The starting design was a minibinder of 94 residues, folded into four helices and modelled against a DUF6966 domain-containing protein from Pseudomonas cichorii.

Target sequence: MSTKTEELISVLDELVAVLESDGEEHWSQWMSDARARLADSDSSGITKLRSAYGGMGSFNDLMLGQSYRDGVLCWKPGYGELNQRFYRLRDDVARLVSEVDGV

Starting binder sequence: SSESEEEEARAKRRRFLNRRLGRLFYEMAEASKSNPEIREILKMIVEMRKEGYKGDEKGVVESLKEVLKELESDEAKELLEELIEIYEELIELE

Binder helix 1 lay across target N60, D61, M63, W75 and Y79. Helix 2 reached target Q66 and G71, and its R49 formed a salt bridge with target D61. The loop residue Y53 joined side chains from helices 3 and 4 around target M56.

All structures and binding effects described here came from computation, not measurement. Each variant was built on and compared with the template, the best design up to that point. Residues belong to the binder unless assigned to the target.

Benchmarked against the starting design, the Y53F variant ranked higher for predicted binding. This loop residue still packed on target M56 and G57 but lost its hydroxyl's hydrogen bond to target D61. The ring, it seemed, mattered more than that bond, perhaps because R49 already gave the acid a partner. Y53F was carried forward.

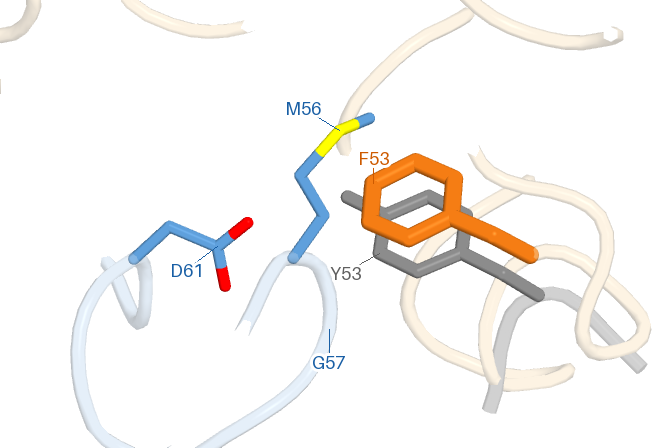
Y53F beside target M56, G57 and D61, with the old side chain gray, the new one orange and target residues blue. These views use one predicted model apiece and draw its polar contacts as dashes; the text counts only contacts that most of the models share.

The N18G+R49G variant was predicted to bind less tightly than the template. In helix 1, N18 had hydrogen-bonded to target N60, while in helix 2, R49 had supplied the salt bridge to target D61 and bonds to the nearby backbone. Glycine could do neither job, and it also tends to destabilize helices.

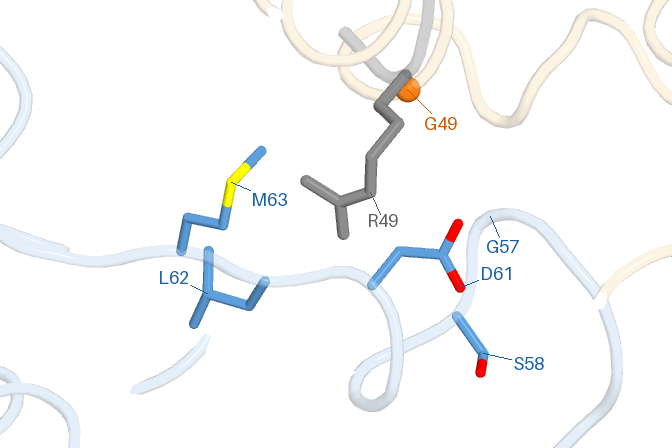
R49G with target G57, S58, D61, L62 and M63.

Adding R39N+Y87F was expected to tighten binding. In helix 2, R39 had only grazed target V72 and L73, whereas the shorter asparagine hydrogen-bonded to the backbone of target L73. In helix 4, F87 kept a ring against target M56, and elsewhere S32 gained a bond to target W75. The replacements could not be credited separately, and both entered the template.

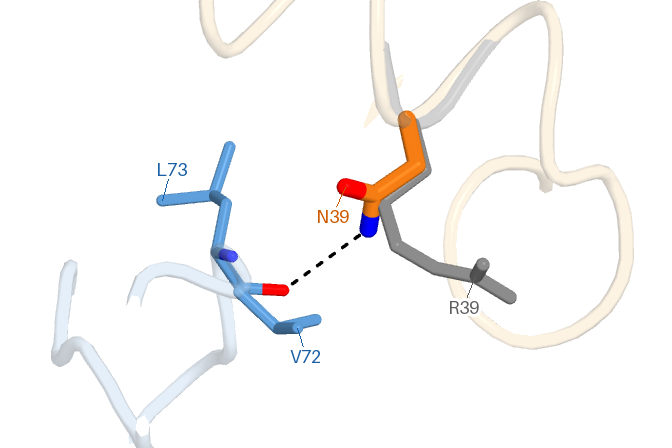
R39N with target V72 and L73.

For L21Y+A29V, the computed verdict was that binding worsened. Both helix 1 positions kept their partners, target D61 for residue 21 and target W75 and Y79 for residue 29, and the tyrosine also reached target M63. However, E30 lost its hold on target Y79, suggesting that the new side chains disturbed the seating of the helix.

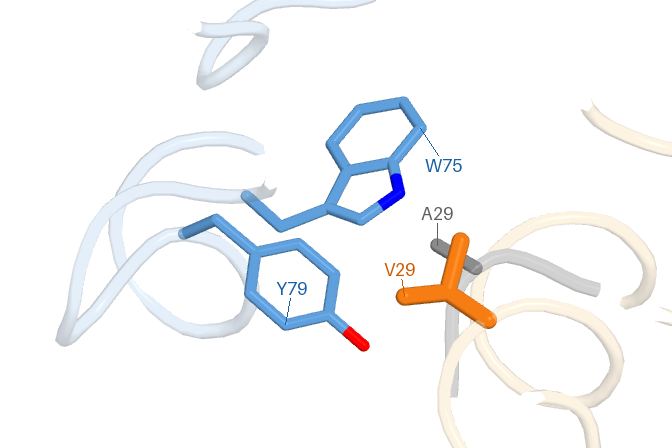
A29V with target W75 and Y79.

Set against the template, E3L+G22F ranked higher for predicted binding. Residue 3, in the N-terminal loop, had no stable contact in either form. In helix 1, G22 had scarcely reached target Y87, but phenylalanine packed on both that ring and target N83. Filling this space was the likelier source of the gain, and both replacements were kept.

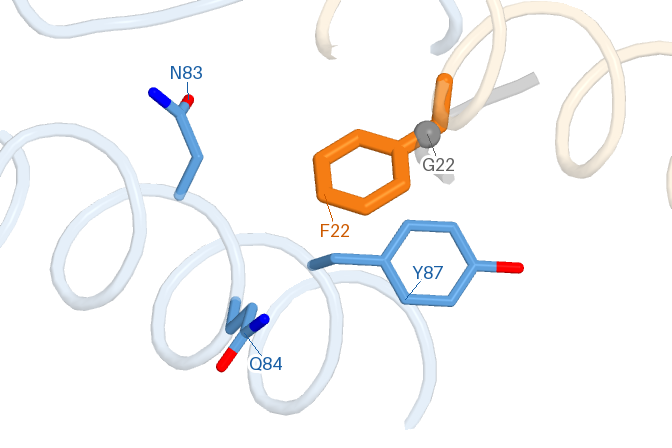
G22F with target N83, Q84 and Y87.

The R19I+F87V variant was modelled as binding far less tightly than the template. In helix 1, I19 largely gave up the arginine's packing on target Y87. V87 still touched target M56, but nearby I91 no longer did. A small branched side chain may have been a poor substitute for a ring beside the methionine, though either replacement could have contributed.

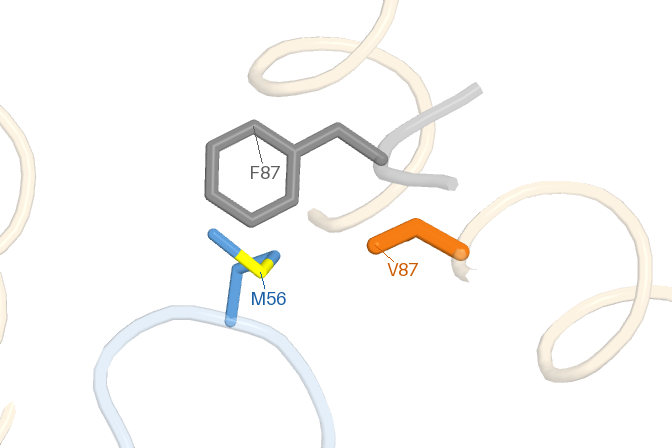
F87V with target M56.

Introducing E57R+F87W was expected to make little difference to binding. Despite the charge reversal in helix 3, R57 retained the glutamate's packing and backbone hydrogen bond at target M56. W87 kept a ring on that methionine and added a bond to target D61, while helix 2 lost contacts with target Q66 and Y68. Gains and losses may have cancelled, and the template was unchanged.

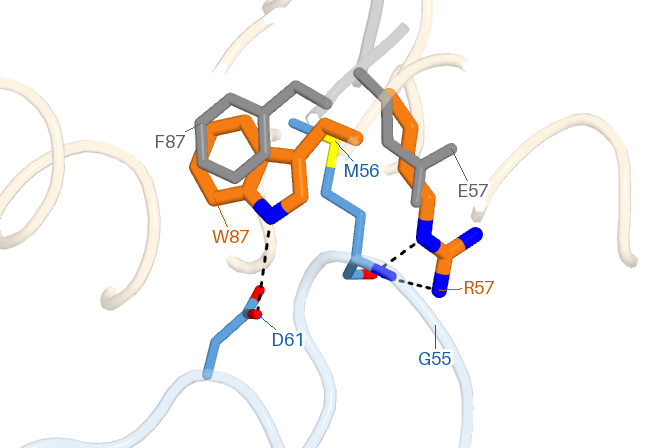
E57R+F87W with target G55, M56 and D61.

With S32A+F53I, predicted binding worsened sharply. Alanine removed the hydroxyl through which S32, in helix 1, had bonded to target W75. I53 still packed on target M56 and G57, but E57 lost its backbone bond there. Isoleucine may have covered this loop less well than a flat ring, although the two effects were not separated.

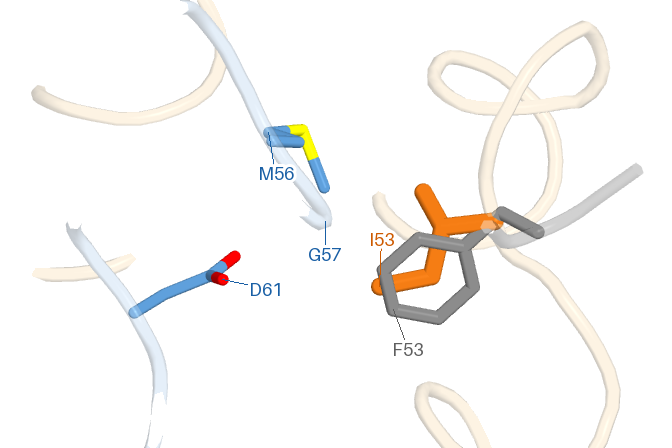
F53I with target M56, G57 and D61.

Compared with the template, F25H+Y26T+F87Y ranked higher for predicted binding. In helix 1, H25 preserved the packing on target M63 and added a hydrogen bond to target D61. The restored Y87 bonded to the same acid while staying on target M56. T26 gave up the tyrosine's packing on target Y79 and G80, and F22 extended to target M63 and Q84. Offering the carboxylate donors without sacrificing rings plausibly helped, and all three replacements joined the template.

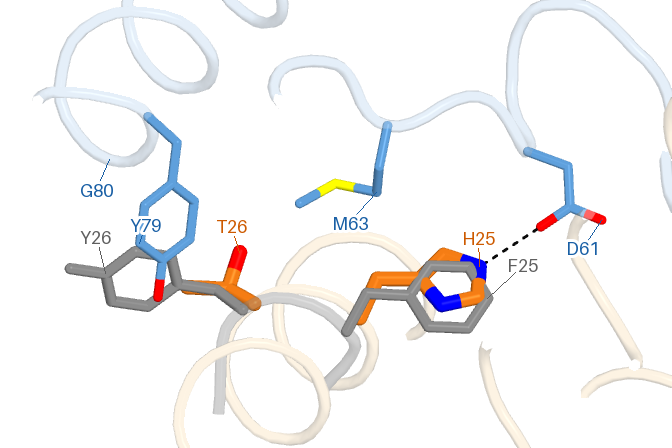
F25H+Y26T with target D61, M63, Y79 and G80.

The F22L+T26G+F53L variant was predicted to bind less tightly than the template. Of the patch F22 had covered, target M63, N83, Q84 and Y87, leucine retained only the tyrosine. L53 stayed on target G57 but lost target M56, and G26 shed a marginal contact. The leucines apparently lacked the reach of the rings.

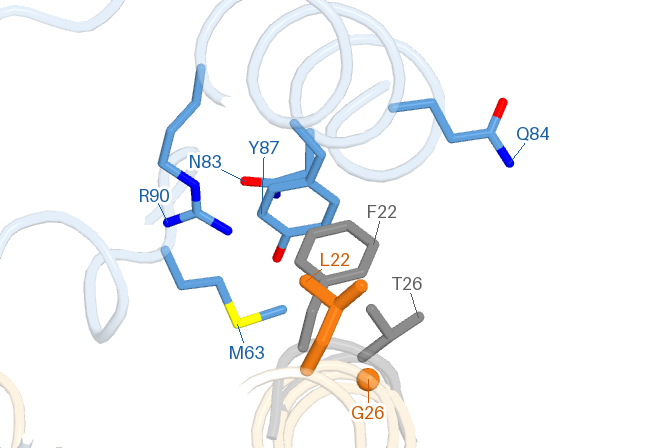
F22L+T26G with target M63, N83, Q84, Y87 and R90.

Adding R14Y+N39S+K43Q was expected to weaken binding. In helix 1, Y14 turned a glancing contact into packing on target G54 and a backbone bond to target G55. In helix 2, S39 lost the bond to target L73, which Q43 took up while leaving target Y68. A29 and K33 also lost contacts with target W75, so losses along this strand may have outweighed the gains.

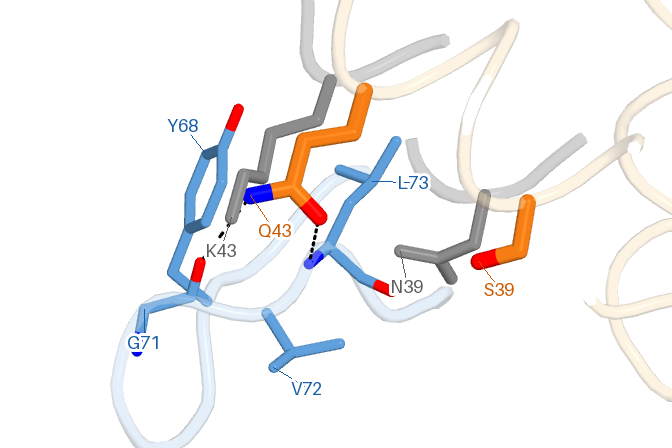
N39S+K43Q with target Y68, G71, V72 and L73.

The computed verdict on M48H+R49G was poorer binding. Residue 48, in helix 2, made no lasting contact before or after. G49 again removed the salt bridge and backbone bond to target D61. A new salt bridge between R15 and target D91 evidently did not compensate, which pointed to R49 as the more valuable charge.

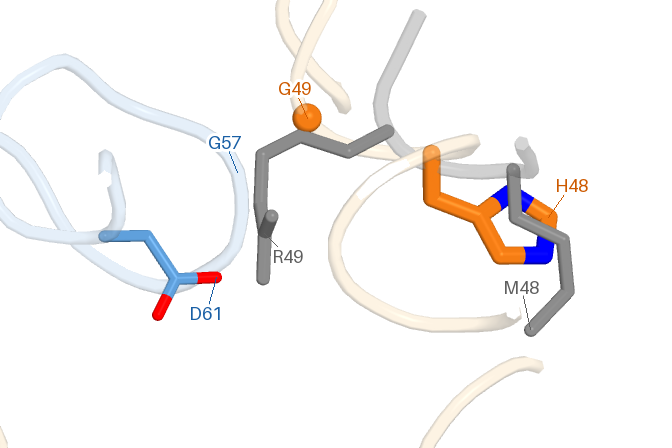
M48H+R49G with target G57 and D61.

Benchmarked against the template, Y87L ranked far lower for predicted binding. Leucine still packed on target M56 but lost both the packing and the hydrogen bond at target D61, and N18, L21 and F22 each lost contacts. This lone replacement showed that hydrophobicity was not enough here. Because phenylalanine and tryptophan had been tolerated, the ring was probably the main requirement.

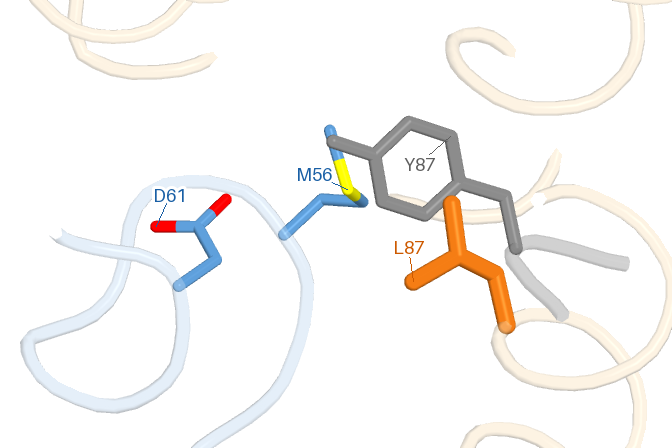
Y87L with target M56 and D61.

The S32I+K43Y variant was modelled as binding far less tightly than the template. I32 traded the hydrogen bond to target W75 for packing on target W75 and Y79. Y43 packed on target L73, abandoning the lysine's contact with target Y68 and backbone bond to target G71. The binder shifted and F22 lost most of its patch, suggesting that these polar contacts had helped position it.

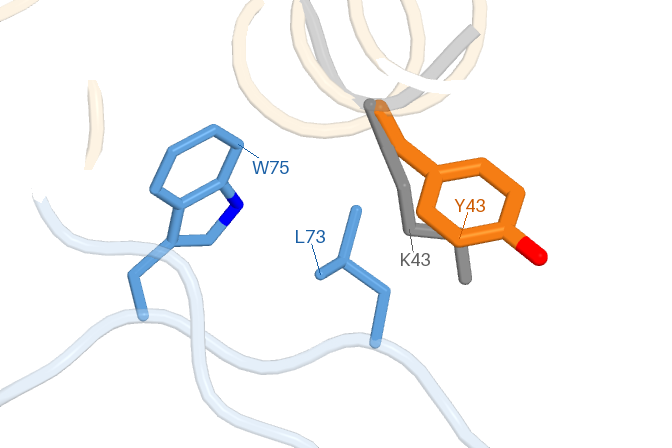
K43Y with target L73 and W75, the old binder laid onto the new pose.

Adding F22A+V46Y+S63D was expected to leave binding about the same. A22 retained only target Y87, while in helix 2, Y46 replaced the valine's faint contacts with packing on target Q66, Y68 and L73. Residue 63, in helix 3, stayed off the interface. The new ring, or a new salt bridge from R19 to target D91, may have offset the lost phenylalanine. The template was retained.

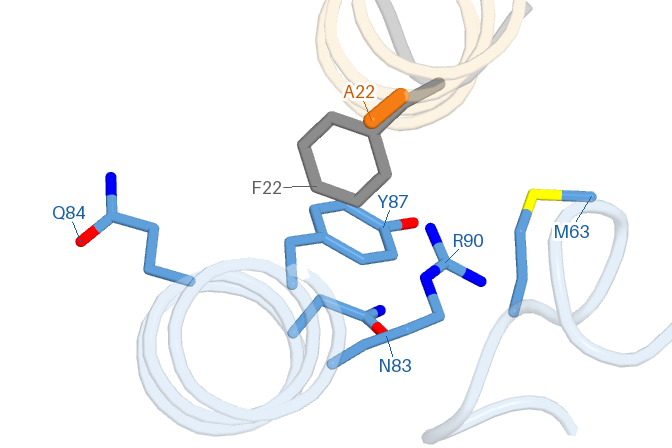
F22A with target M63, N83, Q84, Y87 and R90.

For A29P+V46T+L90N, predicted binding held steady. P29 lost the backbone bond to target W75 but kept the packing on target W75 and Y79 and added target M63. T46 gained a hydrogen bond to target Q66, and N90, in helix 4, lay on target G55 as leucine had. Proline usually strains a helix, and the contacts did not fully explain its tolerance. None of these replacements was adopted.

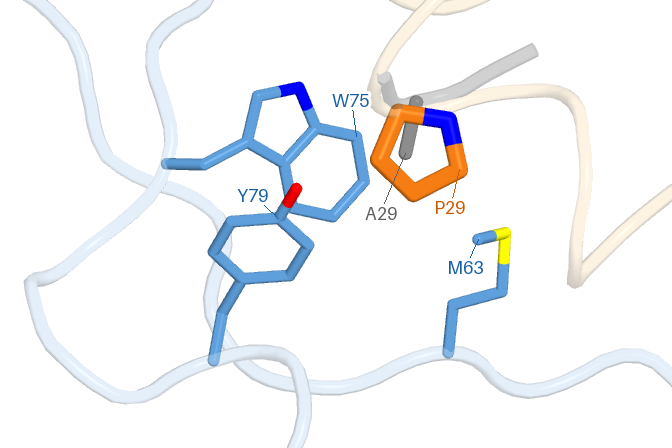
A29P with target M63, W75 and Y79.

Relative to the template, R19M+L21P+F22P ranked far lower for predicted binding. Residue 19 remained peripheral, but P21 lost the packing on target D61 and P22 lost the phenylalanine's entire patch. Adjacent prolines, lacking backbone hydrogen-bond donors, probably also distorted helix 1.

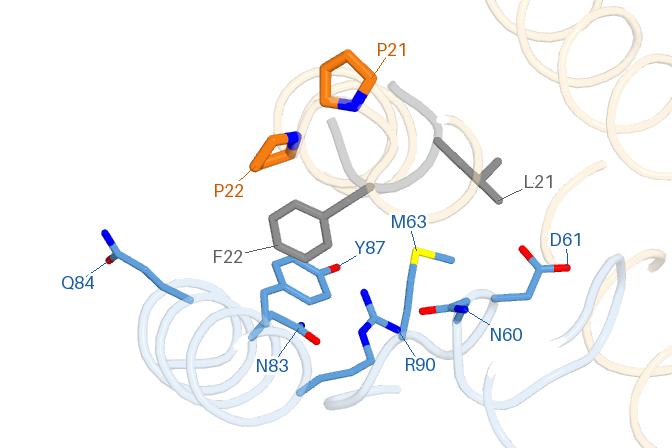
L21P+F22P with target N60, D61, M63, N83, Q84, Y87 and R90.

The V46Y+Y87G variant was predicted to bind far less tightly than the template. Y46 packed on target Q66 and Y68, but G87 hardly reached target M56 and left target D61, and the binder moved. Since V46Y had appeared in a neutral variant, the missing ring at position 87 was the likelier cause.

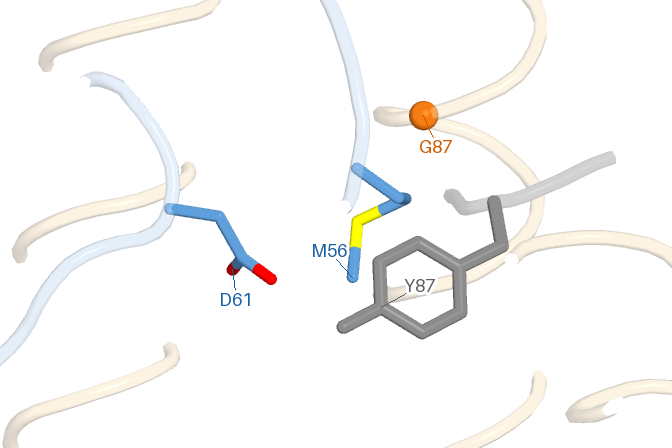
Y87G with target M56 and D61.

Introducing L21P+A29Q+F53Y was expected to weaken binding greatly. P21 again lost target D61, while Q29 kept the alanine's contacts and added target M63. Y53 only brushed target M56 and G57, and the binder shifted, stripping F22 of most partners. Both the proline and the return to tyrosine had been associated with weaker predictions before, so no single replacement could be blamed.

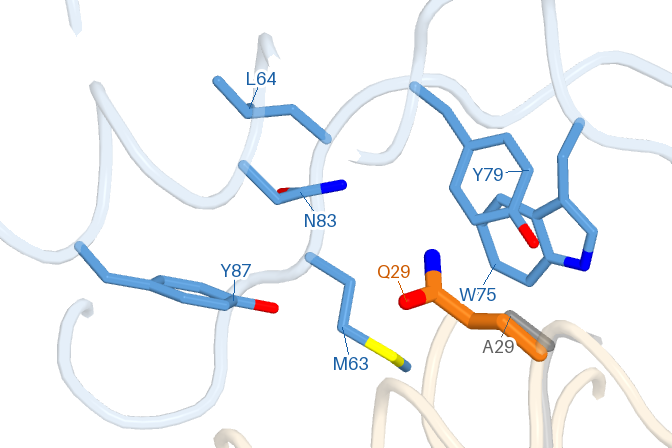
A29Q with target M63, L64, W75, Y79, N83 and Y87.

The best design was therefore the template established by F25H+Y26T+F87Y. It differed from the start by E3L+G22F+F25H+Y26T+R39N+Y53F, position 87 having returned to tyrosine. Its predicted binding was far better than that of the start, and its interface was modelled with confidence.

Final binder sequence: SSLSEEEEARAKRRRFLNRRLFRLHTEMAEASKSNPEINEILKMIVEMRKEGFKGDEKGVVESLKEVLKELESDEAKELLEELIEIYEELIELE

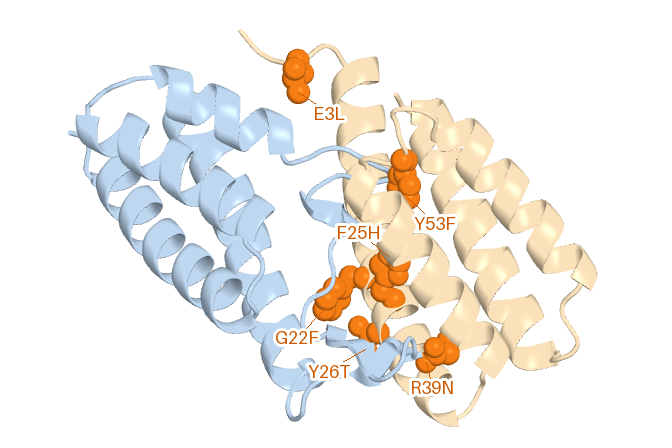
The final complex, with the target pale blue, the binder pale orange and side chains that differ from the start as orange spheres.

Overall, the predictions favored a binder organized around target M56 and D61. The methionine was best served by phenylalanine at position 53 and an aromatic ring at 87, backed by V60, V61 and I91. The aspartate suited a positive charge at 49, packing from L21, and ring-borne hydrogen-bond donors at 25 and 87. Phenylalanine at 22 covered target M63, N83, Q84 and Y87, though its loss could apparently be offset elsewhere. Along the target strands, the favored designs kept polar side chains: S32 for target W75, N39 for the backbone of target L73 and K43 for that of target G71. The predictions argued against non-aromatic residues at 53 or 87, glycine at 49, proline at 21 or 22, and exchanging those polar contacts for bulk, although most of these preferences rested on combined replacements.